# Designing a minibinder for a bacterial tRNA methyltransferase

How does a small protein hold a surface that mixes oily side chains with charged and polar ones? Covering nonpolar groups releases water, but burying a polar group is costly unless it finds a new partner. That is the problem posed by this largely helical site on tRNA (cytidine(34)-2'-O)-methyltransferase from Pseudomonadota, approached here with a 66-residue minibinder. All complexes are computer models, and every binding outcome is a prediction drawn from them.

Target sequence: MGHSIDIALFEPQIPPNTGNILRLCANTQSHLHLIQPMGFEINEKTLKRAALDYITPNCYTIYPDIDTFLAKQIHKKIWCASTKANTPYHKIRYSPGNILLFGAETHGLPVNILKNYASIRIPMAPDQRSLNLSNSVAIILYHALYQNDFFNLR

Starting binder: SPEEALARAAAMTLEELKRLFPGNREEALRELFGDYRPVAWVIYRRKIRAARAARGEPPDDDDDDQ

Predicted structure:
Amino acid sequence: MGHSIDIALFEPQIPPNTGNILRLCANTQSHLHLIQPMGFEINEKTLKRAALDYITPNCYTIYPDIDTFLAKQIHKKIWCASTKANTPYHKIRYSPGNILLFGAETHGLPVNILKNYASIRIPMAPDQRSLNLSNSVAIILYHALYQNDFFNLR
Amino acid sequence: SPEEALARAAAMTLEELKRLFPGNREEALRELFGDYRPVAWVIYRRKIRAARAARGEPPDDDDDDQ
Repeated sequence: MGHSIDIALFEPQIPPNTGNILRLCANTQSHLHLIQPMGFEINEKTLKRAALDYITPNCYTIYPDIDTFLAKQIHKKIWCASTKANTPYHKIRYSPGNILLFGAETHGLPVNILKNYASIRIPMAPDQRSLNLSNSVAIILYHALYQNDFFNLR
Repeated sequence: SPEEALARAAAMTLEELKRLFPGNREEALRELFGDYRPVAWVIYRRKIRAARAARGEPPDDDDDDQ
């Protein structure tokens, strides 16, 4: 059970995005949930190559599929980030232990997940444009952290 | 409560759950599960995967009407 806000990435496709998010989560003491399949590996060697070798395995968890992730997190409140959501991310209250779930860069979140879980969106100009995944995570995470007085971050 | 939602969904047959989720029965889902619809969804998915395994099929997300 986490004391902060967790981040979950569904089938992340772009290694630099995941690397940036892993660093962000380490800096904010947010646990990172990674849901396979991914187009790359995360292990001691790949982390060292990305200058993330200070990241320990207890900072992230890898799941074989989304059903396994959702089952293991059945008691947690999960907020799905989607450009299709009706609720702006700033209109809700984030509590300790909440998980922010983000879709793959290429294909987003499955429709059946979006139908069954609460969803949030980042307000944007109407010209429809996807934000970079790492930017989207940082925007919503830091708002949720702000609402909780940044827990024990300085 | 999430425990009540879990127990309720666990007690339902796969056929009963198939009428709710694929059919998008929003009113029934809200009445039965309220804010804990995600819990019921997880149980539904577990039952689908168990049924597919019992038939020797891969754990696929495909249509479960078969």

The binder meets the site mainly through its fourth helix. Every mutation is in the binder, and each mutant is built on and compared with the current lead, initially the starting design.

## W41F

W41, on helix 4, lies against the target's N112, N116 and Y117. What happens with a smaller aromatic ring?

Predicted affinity rises, and the mutant becomes the current lead. F41 keeps those neighbors and adds the target's I113, suggesting that the compact, nonpolar ring fits more closely than the indole.

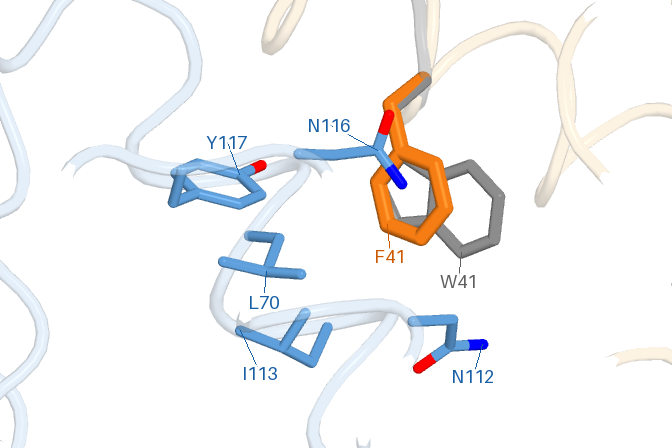
W41F near target L70, N112, I113, N116 and Y117, with the old side chain gray, the new one orange and target residues blue. Throughout, dashed lines are the polar contacts of just the one model drawn; the text goes by what most predictions agree on, which may be fewer bonds.

## R37M + V39R + D60E

On helix 4, R37 hydrogen-bonds to the target's N116 and K115 backbone, while V39 touches target I74. D60, in the binder's tail, sits near the like-charged target D65 and D67. Can the interface accept these three changes?

Predicted affinity falls sharply, with no reliable binding arrangement, so the lead stays. Methionine cannot replace arginine's hydrogen bonds, and R39 would bring charge to a nonpolar contact. Either could be responsible.

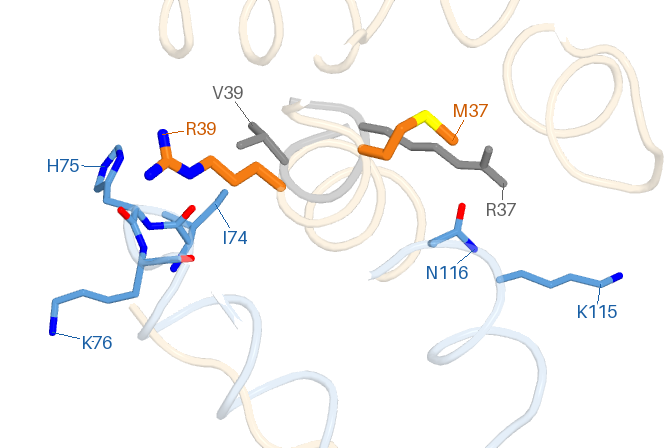
R37M and V39R, overlaid on the earlier pose, near target I74, H75, K76, K115 and N116.

## F21K + R45L + D60K

F21, on helix 2, rests against target N116, and R45, on helix 4, forms a salt bridge with target D67. D60 lies near the same acidic patch. What if the positive charges are redistributed?

Predicted binding is greatly reduced, the model cannot place the binder dependably, and the mutant is dropped. K60 might suit the acids, but plausibly cannot repay the loss of both a salt bridge and an aromatic contact.

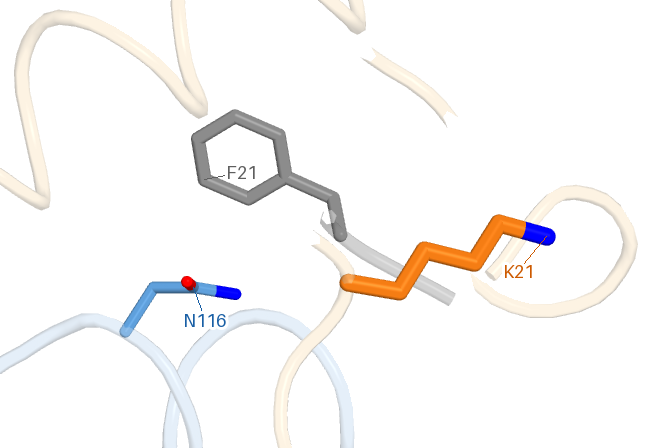
F21K, overlaid on the earlier pose, beside target N116.

## V42F

V42, on helix 4, nestles among the target's L70, A71 and I74. Would more hydrophobic surface help here?

The mutation is predicted to be very harmful and is discarded. No trustworthy complex emerges, probably because a space suited to valine cannot take a ring.

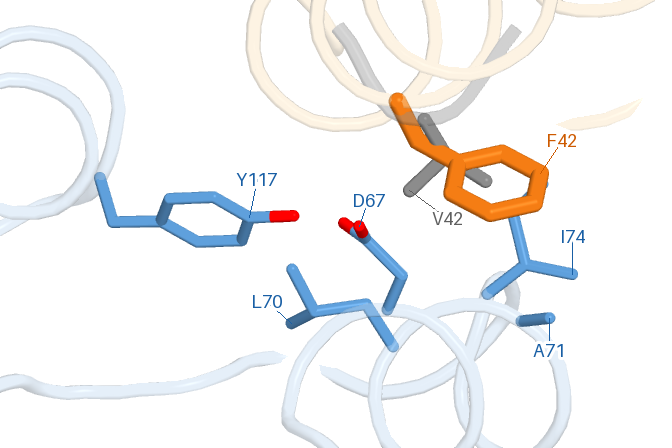
V42F among target D67, L70, A71, I74 and Y117.

## R37Y + F41I + R45Q

Along helix 4, R37 bonds to target K115 and N116, F41 covers the patch around target I113, and R45 pairs with target D67. Can other side chains fill these roles?

Predicted affinity is far lower and the pose is uncertain, leaving the lead unchanged. Glutamine lacks the charge for a salt bridge, isoleucine lacks a flat face, and tyrosine bonds differently from arginine. Their separate costs are unknown.

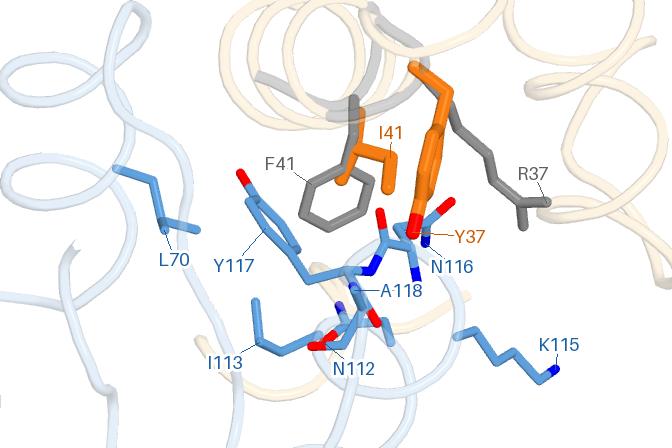
F41I and R37Y, overlaid on the earlier pose, near target L70, N112, I113 and K115 through A118.

## P2V + D63N

Neither P2, on helix 1, nor D63, in the tail, touches the target consistently. Can such positions matter?

Predicted binding is improved, and both mutations are kept. V2 now meets target H75 and the binder's L6 reaches target I74, while N63 has no lasting partner. Helix 1 may be extending the nonpolar interface, though removing a tail charge could also contribute.

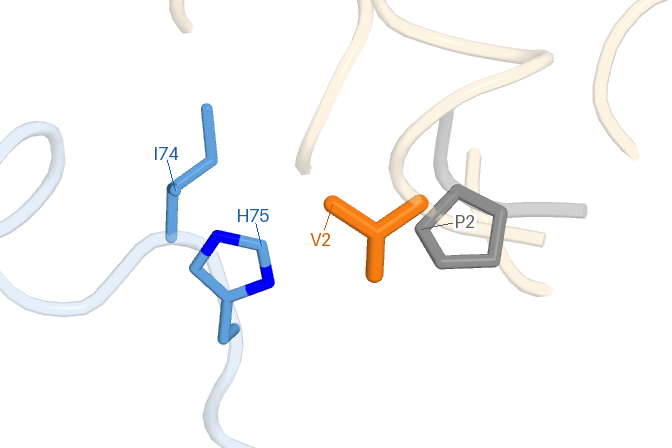
P2V beside target I74 and H75.

## R37L + V39L + N63I

R37 still bonds to target K115 and N116, V39 touches target I74, and N63 is free. How does a more hydrophobic set fare?

Predicted affinity drops steeply, with no dependable pose, and the lead stands. Losing R37's hydrogen bonds is a likely cause, but that mutation never appears alone.

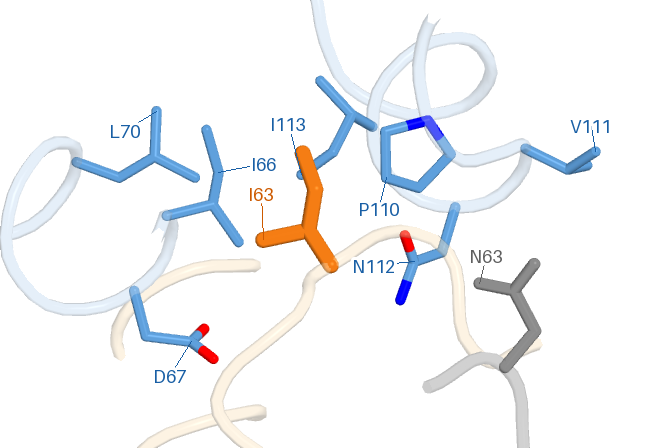
N63I, overlaid on the earlier pose, near target I66, D67, L70 and P110 through I113.

## F41M

F41 contacts the target's N112, I113, N116 and Y117. Will a flexible hydrophobic chain serve as well?

Predicted affinity is much lower, the binder's placement becomes uncertain, and F41 stays. Since tryptophan and phenylalanine both support a modeled interface, a rigid aromatic face seems to matter beyond hydrophobicity alone.

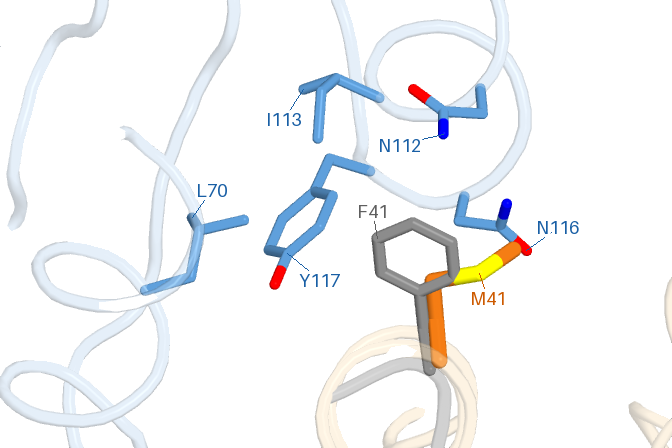
F41M, overlaid on the earlier pose, near target L70, N112, I113, N116 and Y117.

## E3L

E3, on helix 1, only grazes target H75. What does leucine do at this edge?

It is predicted to be strongly harmful and is not kept. L3 makes no persistent target contact, and losing so faint a touch does not explain so large an effect.

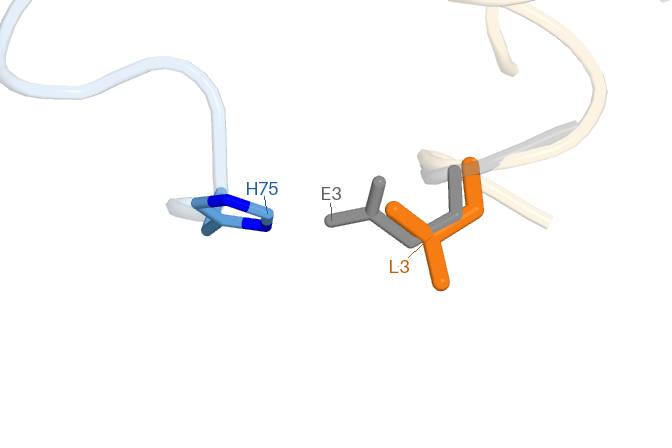
E3L beside target H75.

## D60P + D62P

In the current lead, neither tail aspartate engages the target consistently. What follows when both become proline?

Predicted affinity is higher, giving a new lead. P60 brushes target D67, while P62 settles against target F10, I66 and P110 and bonds through its backbone to target N112. The binder's N63 now contacts target P110 and bonds to the target's V111 backbone. A stiffer, less acidic tail probably docks more readily near the target's acids, though neither proline can be credited alone.

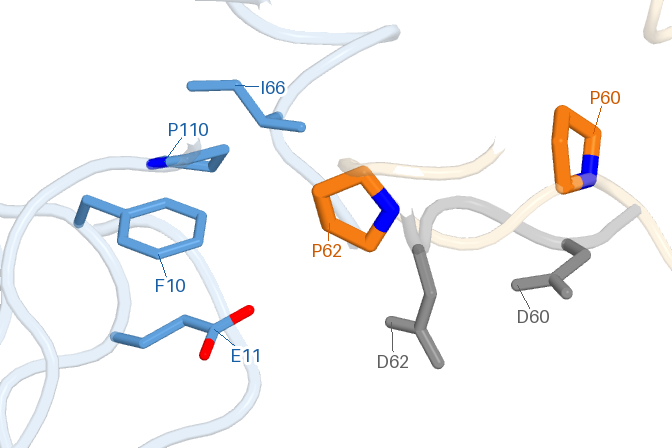
D62P and D60P near target F10, E11, I66 and P110.

## R46L

R46, on helix 4, makes only glancing contact with target A71. Does this arginine matter?

Predicted binding is essentially unchanged, and the lead keeps R46. L46 finds no regular partner, so this position appears peripheral.

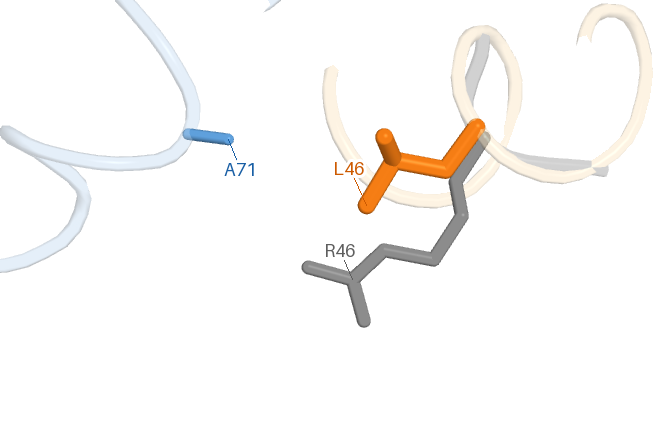
R46L beside target A71.

## E3D + P22A + E26D

E3 now hydrogen-bonds to target H75, whereas P22 on helix 2 and E26 on helix 3 have no sustained target contact. What do these modest substitutions do together?

They are predicted to be helpful, and all are carried forward. D3 only skims target H75. The binder's N24 gains a hydrogen bond to target K115, while R37 loses its bond to that residue's backbone. The loop between helices 2 and 3 may shift, but this exchange does not clearly explain the gain.

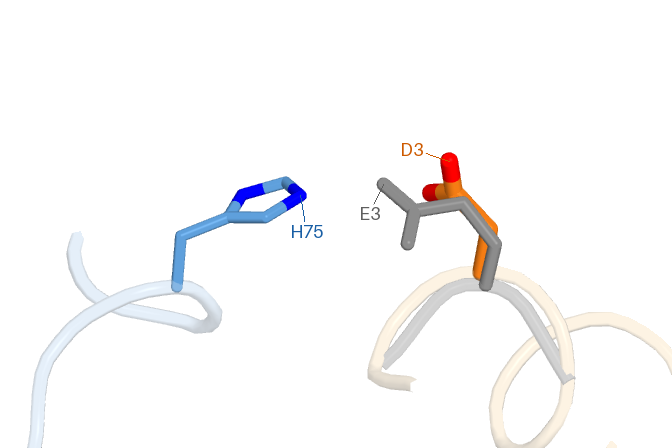
E3D beside target H75.

## K18R

K18, on helix 2, has no regular contact with the target. Does swapping one positive side chain for another register?

Predicted affinity rises, and this mutant takes the lead. R18 also stays clear of the target, but the binder's own D65, in the tail, gains a hydrogen bond to target N112. Any link is presumably indirect.

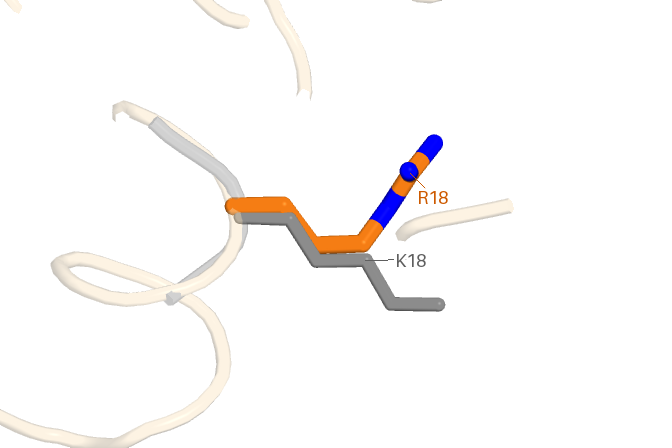
K18R, with no target residue close enough to be drawn.

## F41D + V42I + R49L

F41 and V42 cover the target's nonpolar patch, while R49, further along helix 4, forms salt bridges with target D65 and D67. How does the site respond when all three change?

Predicted binding is severely reduced, no credible pose remains, and the mutant is set aside. Burying a charge at 41 and removing the salt bridges are both plausible causes, so isoleucine at 42 cannot be judged.

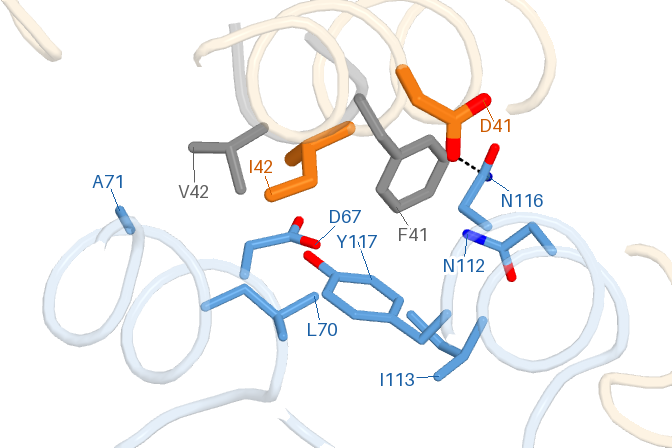
F41D and V42I near target D67, L70, A71, N112, I113, N116 and Y117.

## P62F

P62 lies against target I66 and P110, with its backbone bonded to target N112. Is a larger residue welcome?

Predicted affinity falls, so proline stays. F62 retains those contacts and adds others, including target L70 and I113, but the binder's F41 loses I113. The rings may compete for one patch, and the tail may miss proline's rigidity.

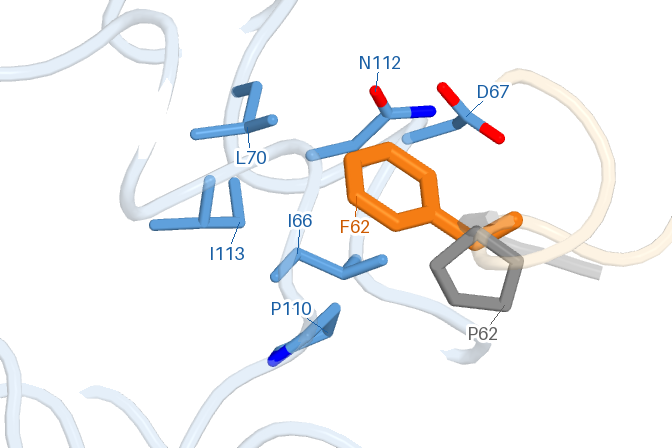
P62F among target I66, D67, L70, P110, N112 and I113.

## V39I + R45S

V39 touches target I74, and R45 pairs with target D67. What comes of enlarging one and shortening the other?

Predicted affinity is far lower, and the lead holds. I39 preserves its contact, but S45 scarcely reaches D67. The tail also shifts: P62 and N63 lose their hydrogen bonds to the target's V111–N112 segment, and N63 turns to target F10 and E11. The missing salt bridge is the likelier trigger, though it is not isolated.

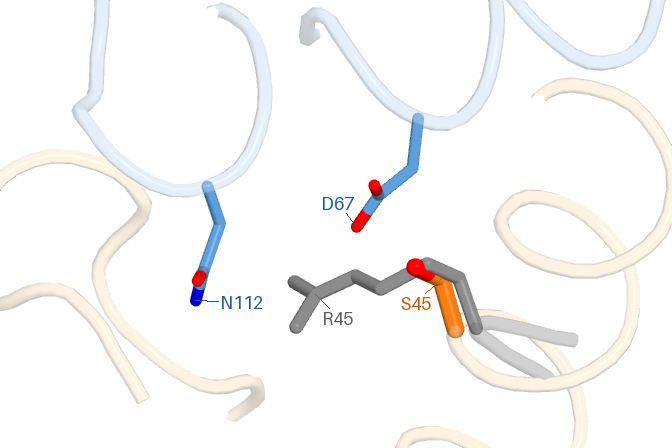
R45S near target D67 and N112.

## What this target wants

The best design carries P2V + E3D + K18R + P22A + E26D + W41F + D60P + D62P + N63 in place of D63. Its predicted affinity is far higher than the starting binder's, and its interface is modeled with confidence.

Final binder: SVDEALARAAAMTLEELRRLFAGNRDEALRELFGDYRPVAFVIYRRKIRAARAARGEPPPDPNDDQ

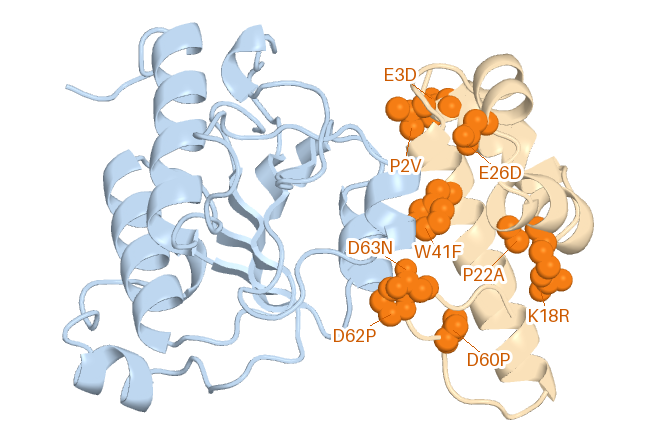
The final complex, with the target pale blue, the binder pale orange and side chains that differ from the start as orange spheres.

The predictions favor a closely fitted nonpolar center on helix 4: phenylalanine at 41 against target I113 and Y117, and a small valine at 42 among target L70, A71 and I74. Around it, the binder's R37 bonds to target K115 and N116, while R45 and R49 meet the target's acidic patch. Every mutant replacing one of these arginines has much lower predicted affinity, although each also carries other mutations.

At the edges, the models favor nonpolar contacts from the binder's V2, L6 and V39 to target I74 and H75, and from F21 and P38 to target N116 and Y117. They also favor a stiffer, less acidic tail, with P62 and N63 lying along target P110 through N112. They argue against a nonaromatic residue at 41, a bulky ring at 42 or 62, and leucine at 3.